# Shaping a nanobody against restriction endonuclease subunit S

Target, from a bacterial restriction endonuclease subunit S: MWVRLEDIFHLQAGRFISASEIYGEYKEGLYPCYGGNGLRGFVKTYNREGKFPIIGRQGALCGNINFAEGKFYSTEHAVVVETFSNTDTLWANYFLIQLNLNQYATATAQPGLAVNKINDVLIPLPH

Starting nanobody: EVQLVESGGGLVQTGGSLRLSCTASGSIDSFIFMGWYRQVPGTQYELVAGIINGRPKVYEDSVKGRFTISRDNAKNTLYLQMNSLKPEDTGMYYCAGFLVSRRRMSWGQGTQVTVSS

Computed backbone of the complex, before any changes:
């Protein structure tokens, strides 16, 4: 039997932030900012707090998985992964790495993964 | 509802070995993920080792080469073989598994592992 990835996880893309607001180096008081290719830099604000896998959905490294911890900012090209009932997310990080989501990216000069494409990834259930 | 029961914990000297067992009340084939977590009181849970889709895929860096996760589907049992134990391995060890049908992690009650110097 097959299930969709959305049956296992809740996926939510973040929000746009201007490149002019992103710093290249860490400094005290800044937070990690995740985008389509993973960590983009550091910003003065955050829109998420907790321990979550982040799927990058745009660019050469699309399908990449980064585990974010603490306060961080996710952009529209960074998909935050939640387990239902707000349970542990560590296993989800390793599970997502094993899926090799890059294989579902568009074959273009700027590869991308739409959230609905990620949600529809089929997972075989164990016998 | 599948229940998980851990056993095999105890007190052991540095350099010793323990084998943890986690017996499920139903088929462990129904878990897309099974793993062992540990926690020292007052700290966050740490994923020690995990099986994804029936295959050992995850080991925390500090246990690589010392711990081995395995499962026996016929006995509905998940194992953690822990060798070359160190005081830093002391903690409560939990078996856990994710059921897609319930969209949640099932947890055991834990078994204490204490490694003395």
């Amino acid at each position: 039997m097959w299930v969709r990835l959305e049956d296992i996880f809740h996926l939510q893309a973040g929000r746009f932030i201007s490149a002019s607001e992103i710093y290249g180096e860490y400094k005290e008081g800044l937070y990690p900012c995740y985008g389509g290719n993973g960590l983009r830099g550091f910003v003065k604000t955050y829109n998420r707090e907790g321990k979550f896998p982040i799927i990058g959905r745009q660019g050469a490294l699309c399908g990449n998985i980064n585990f974010a911890e603490g306060k961080f900012y996710s952009t529209e090209h960074a998909v935050v992964v939640e387990t239902f009932s707000n349970t542990d997310t560590l296993w989800a990080n390793y599970f997502l790495i094993q899926l090799n989501l890059n294989q579902y990216a568009t074959a273009t000069a700027q590869p991308g993964l739409a959230v609905n494409k990620i949600n529809d990834v089929l997972i075989p259930l164990p016998h | 509802e599948v229940q998980l029961v851990e056993s095999g914990g105890g007190l052991v000297q540095t350099g010793g070995s323990l084998r943890l067992s986690c017996t499920a009340s139903g088929s462990i084939d129904s878990f897309i993920f099974m793993g062992w977590y540990r926690q020292v009181p007052g700290t966050q849970y740490e994923l020690v080792a995990g099986i994804i889709n029936g295959r050992p895929k995850v080991y925390e860096d500090s246990v690589k080469g010392r711990f081995t996760i395995s499962r026996d589907n016929a006995k509905n049992t998940l194992y953690l073989q822990m060798n070359s134990l160190k005081p830093e391995d002391t903690g409560m060890y939990y078996c856990a598994g994710f059921l897609v049908s319930r969209r949640r992690m099932s947890w055991g009650q834990g078994t204490q592992v204490t490694v003395s110097s």

The site centres on a hydrophobic patch formed by the target's helical residues I8, W91, Y94 and F95. Nearby are its acidic D7 and D88 and its tail, L125 to H127. The nanobody meets this surface with its framework and three binding loops, CDR1 to CDR3. Numbering is sequential along each chain, with no antibody scheme.

All structures and outcomes here are computed rather than measured, with each substitution judged by its modelled interface. Each variant is built from the running best, initially the starting design, and compared with it.

## 1. Positions 32, 57 and 98

Binder I32 in CDR1 rests against target I8, W91 and F95, binder F98 in CDR3 also meets W91, and K57 in CDR2 has no stable contact. What follows from I to V at position 32, K to L at 57 and F to N at 98?

Prediction: A large loss, with no reliable placement on the target. Replacing an aromatic ring with a small polar amide is a plausible cause, though the three effects are not separated.

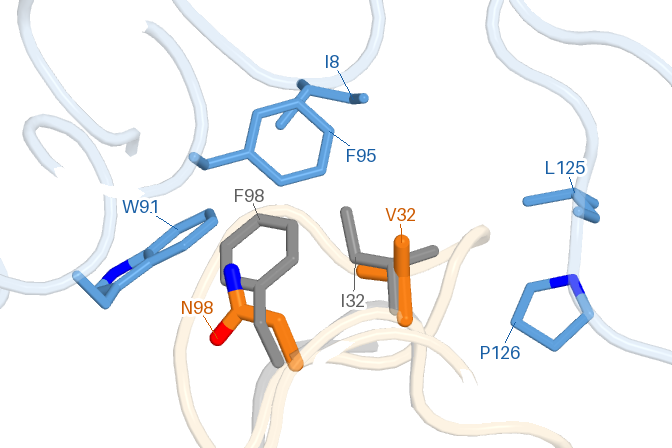
I to V at 32 and F to N at 98, overlaid on the earlier pose near target I8, W91 and F95, with old side chains gray, new ones orange and target residues blue. Here and below, any dashes link polar atoms that lie close in one sampled model; some don't hold up in repeat predictions, and the text doesn't count them.

## 2. Positions 31, 98 and 103

Binder F31 in CDR1 grazes target P126. In CDR3, F98 meets target W91, while R103 lies against target F84 and forms a salt bridge and a backbone hydrogen bond with target D7. What about F to M at position 31, F to I at 98 and R to I at 103?

Prediction: The loss is large, and the pose uncertain. Isoleucine supplies neither a flat ring nor a positive charge, so either CDR3 substitution could be responsible.

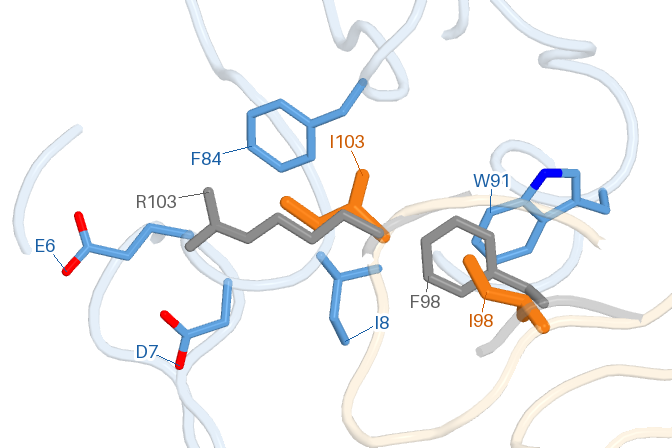
R to I at 103 and F to I at 98, overlaid on the earlier pose near target D7, F84 and W91.

## 3. Position 29

Binder D29 in CDR1 touches target H127. What does D to H at position 29 do?

Prediction: Essentially no change, so it is not kept. Histidine retains the contact and adds a hydrogen bond to the backbone of target H127, which may be worth little at an exposed chain end.

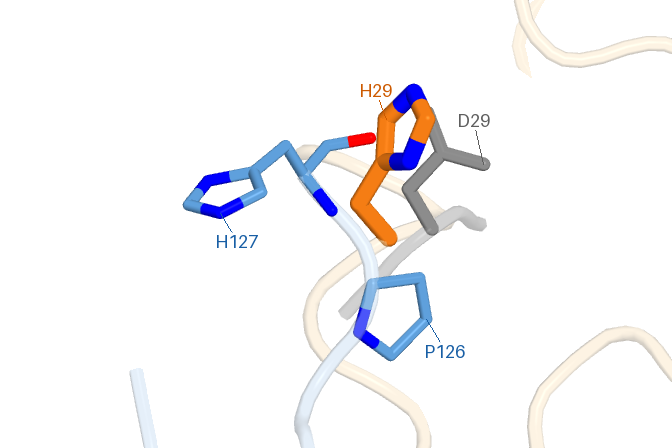
D to H at 29, beside target P126 and H127.

## 4. Position 100

Binder V100 in CDR3 sits among target V3, I8 and L125. How does V to M at position 100 fare?

Prediction: About level, and valine stays. Methionine trades target V3 for D7, while binder R103 loses its salt bridge and gains a backbone hydrogen bond to target S85. These shifts may offset each other.

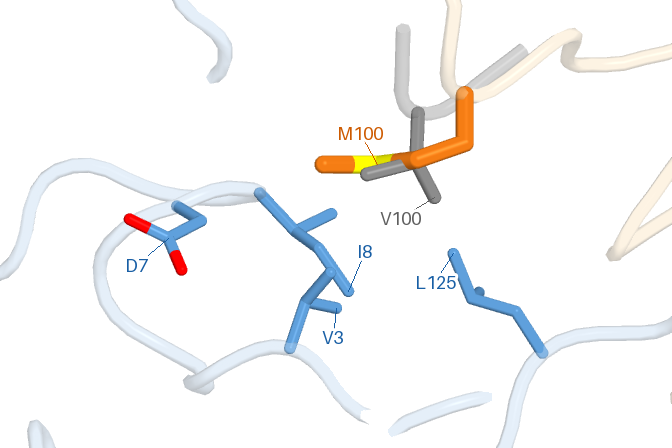
V to M at 100, with target V3, D7, I8 and L125.

## 5. Positions 53, 98 and 103

Binder N53 in CDR2 brushes target P124 and P126, while binder F98 and R103 engage target W91, D7 and F84. What comes of N to D at position 53, F to R at 98 and R to S at 103?

Prediction: A large loss, leaving no dependable pose. Placing charges near the hydrophobic patch and removing the partner of target D7 could both contribute.

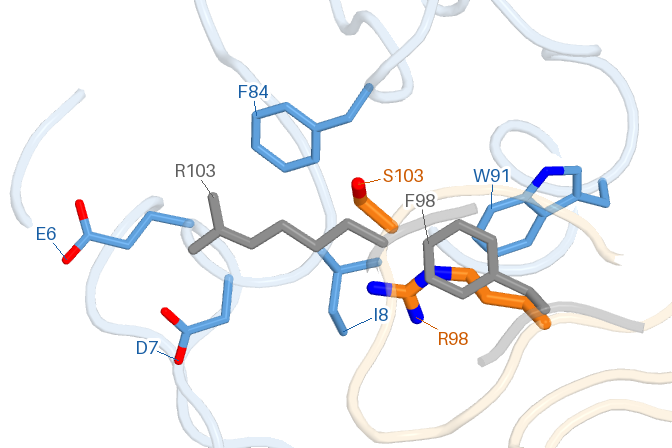
R to S at 103 and F to R at 98, overlaid on the earlier pose near target D7, F84 and W91.

## 6. Positions 31, 98 and 103

Binder F31 skims target P126, F98 contacts target W91, and R103 pairs with target D7. What happens with F to N at position 31, F to M at 98 and R to D at 103?

Prediction: This variant suffers a large loss and cannot be placed with confidence. Aspartate may repel target D7, and flexible methionine may be a poor stand-in for a ring.

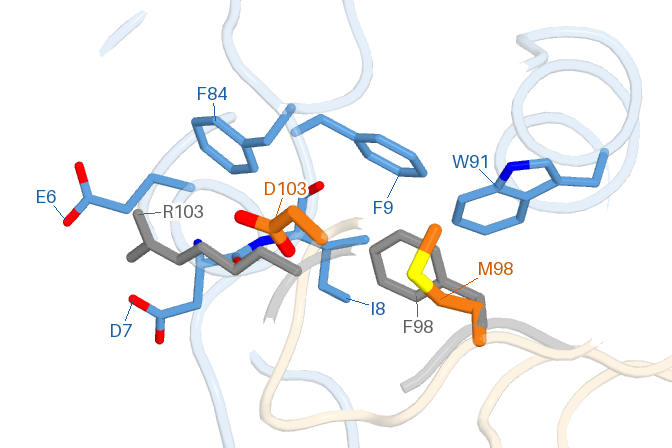
R to D at 103 and F to M at 98, overlaid on the earlier pose near target E6, D7 and W91.

## 7. Position 32

Binder I32 touches target I8, W91 and F95. What does I to V at position 32 do alone?

Prediction: Little difference, and isoleucine stays. Valine keeps target I8 and F95 and meets L125, while binder framework residue L47 picks up target W91. Binder R103 loses its hydrogen bond to target D7's backbone. The shorter side chain seems tolerated, which points to position 57 or 98 for the loss in variant 1.

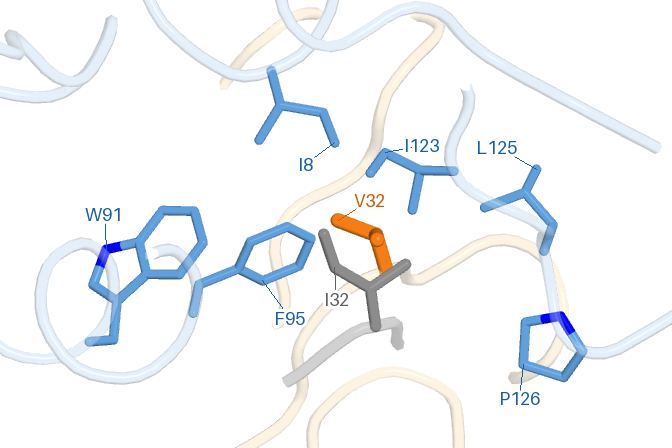
I to V at 32, with target I8, W91, F95 and L125.

## 8. Positions 29, 55 and 104

Binder D29 touches target H127, while R55 in CDR2 and R104 in CDR3 have no lasting contact. What results from D to N at position 29, R to G at 55 and R to S at 104?

Prediction: A gain, and all three enter the running best. Binder N29 reaches target P126 as well as H127, S104 lightly touches target S85 and T87, and G55 finds no regular partner. A closer fit at the rim may help, but no single substitution can take the credit.

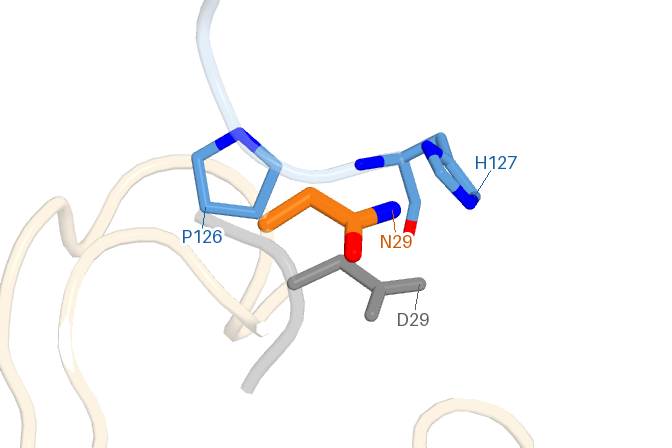
D to N at 29, beside target P126 and H127.

## 9. Positions 29, 30 and 56

In CDR1, N29 meets target P126 and H127, and S30 has no stable contact. P56 in CDR2 leans on target Q98. What about N to D at position 29, S to I at 30 and P to N at 56?

Prediction: No appreciable change, so none is kept. Binder D29 retains only target P126, I30 has no consistent partner, and N56 just grazes target Q98. New contacts from binder L47 to target L90 and binder V100 to target I8 may compensate.

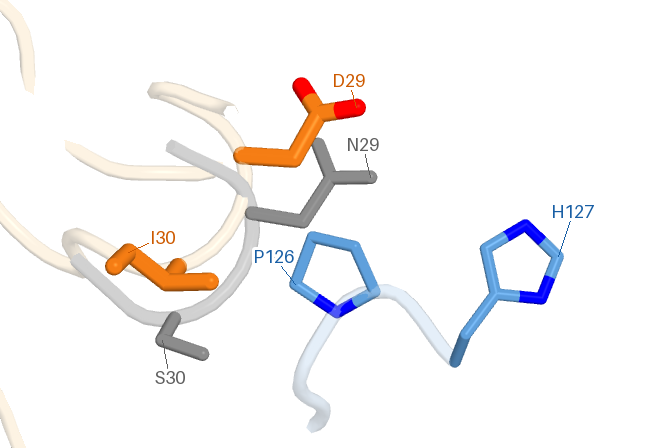
N to D at 29 and S to I at 30, with target P126 and H127.

## 10. Position 30

Binder S30 makes no sustained contact with the target. What does S to R at position 30 bring?

Prediction: A gain, so R30 joins the running best. Arginine makes no sustained contact either, although binder L47 now rests on target L90 and W91. The contacts do not explain how the substitution helps.

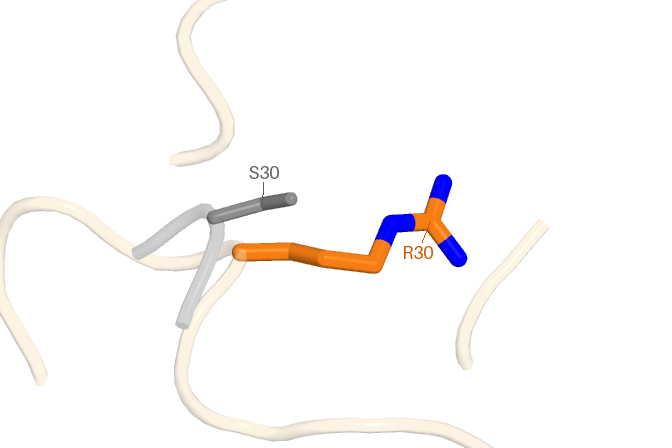
S to R at 30, with no target residue close enough to draw.

## 11. Position 100

In the running best, binder V100 lies against target V3. How does V to A at position 100 fare?

Prediction: It brings a loss. Alanine only skims target V3, D7, I8 and L125, and binder L47 loses target W91. Since methionine is tolerated in variant 4, this position probably needs more nonpolar bulk than a methyl group offers.

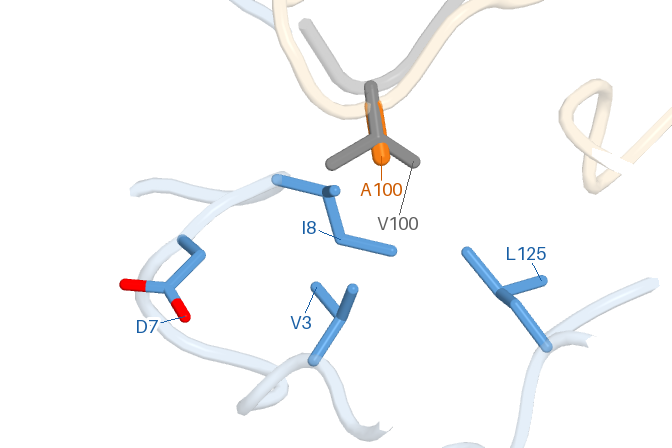
V to A at 100, with target V3, D7, I8 and L125.

## 12. Positions 32, 56 and 98

Binder I32 contacts target I8, W91, F95 and L125; binder P56 meets target Q98; and binder F98 touches target I8 and W91. What follows from I to L at position 32, P to A at 56 and F to R at 98?

Prediction: A large loss. Binder L32 keeps only target I8, and A56 scarcely reaches target Q98. Binder R98 still touches target W91, hydrogen-bonds to the I8 backbone and forms a salt bridge with D88. Despite some new contacts around target T87 and D88, the binder's framework loses its hydrogen bonds from Y37 to target D88 and from Q44 to target K51. The new salt bridge apparently cannot make up for the disturbed fit.

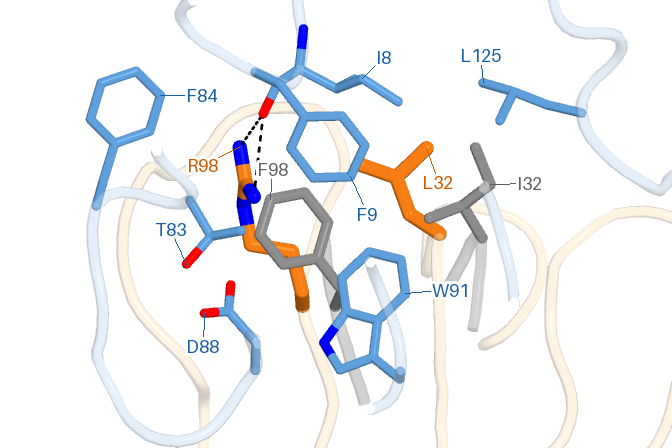
I to L at 32 and F to R at 98, with target I8, D88, W91 and L125.

## 13. Position 103

Binder R103 rests on target F84 and holds target D7 through both side chain and backbone. What does R to E at position 103 do?

Prediction: This substitution alone causes a large loss, with no trustworthy pose. Glutamate cannot form the salt bridge and is probably repelled by target E6 and D7. Removing arginine may likewise contribute in variants 2, 5 and 6.

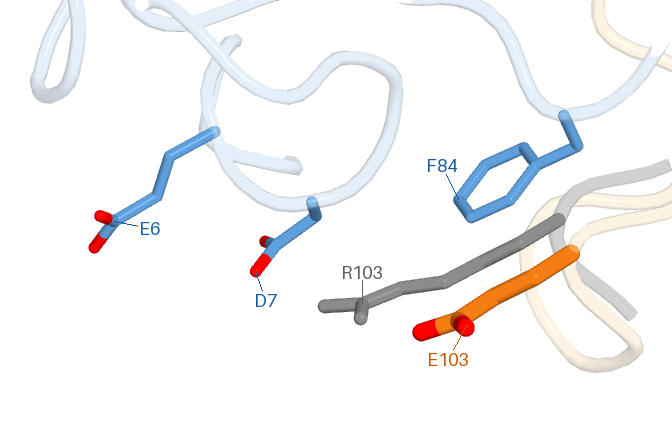
R to E at 103, with target E6, D7 and F84.

## 14. Position 56

Binder P56 sits against target Q98. What comes of P to I at position 56?

Prediction: Much the same, and proline stays. Isoleucine also touches target Q98, suggesting that this contact does not require proline's rigid ring.

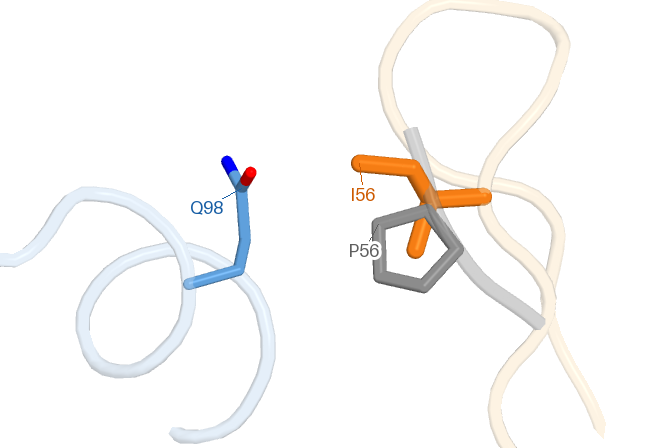
P to I at 56, beside target Q98.

## 15. Position 53

Binder N53 now rests on target P126. What happens with N to M at position 53?

Prediction: A gain, and M53 is carried forward. It lies against target F95, L99 and I123, a nonpolar surface that likely suits methionine better than a polar amide. CDR3 adds contacts with target D7 and T87, including a backbone hydrogen bond from binder M105 to T87. Meanwhile binder I32 loses target W91, and R103 loses its hydrogen bond to target D7's backbone.

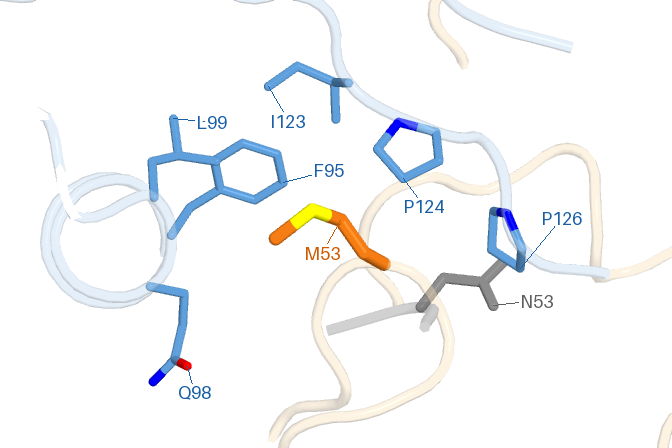
N to M at 53, with target F95, L99, I123 and P126.

## What this target wants from a binder

The overall best is variant 15, a large predicted gain over the start, with a confidently modelled interface. It carries D to N at 29, S to R at 30, N to M at 53, R to G at 55 and R to S at 104.

Final nanobody: EVQLVESGGGLVQTGGSLRLSCTASGSINRFIFMGWYRQVPGTQYELVAGIIMGGPKVYEDSVKGRFTISRDNAKNTLYLQMNSLKPEDTGMYYCAGFLVSRRSMSWGQGTQVTVSS

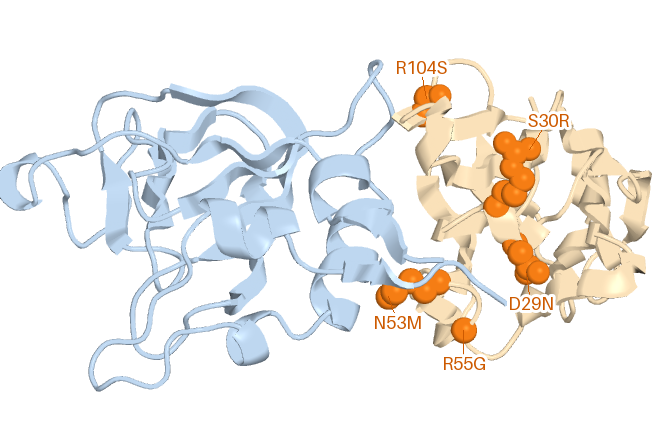
The final complex, with the target pale blue, the binder pale orange and side chains that differ from the start as orange spheres.

The predictions favor broad nonpolar cover of the central patch. On the binder, that means isoleucine or valine at 32 against target I8 and F95, methionine at 53 reaching target L99 and I123, and valine or methionine at 100. Binder F33 and F98 put aromatic rings against target W91, while binder L47, I52 and V58 surround target Y94. Every variant replacing F98 shows a large predicted loss, so keeping it is prudent, although it is never changed alone.

Around the patch, the predictions favor arginine at binder position 103, facing target D7. The best design also holds hydrogen bonds from binder Y37 to target D88 and binder Q44 to target K51. Binder positions 29 and 56 appear more forgiving.

They disfavor an acid at 103, a side chain as small as alanine at 100 and, more tentatively, trading central hydrophobic packing for a new salt bridge.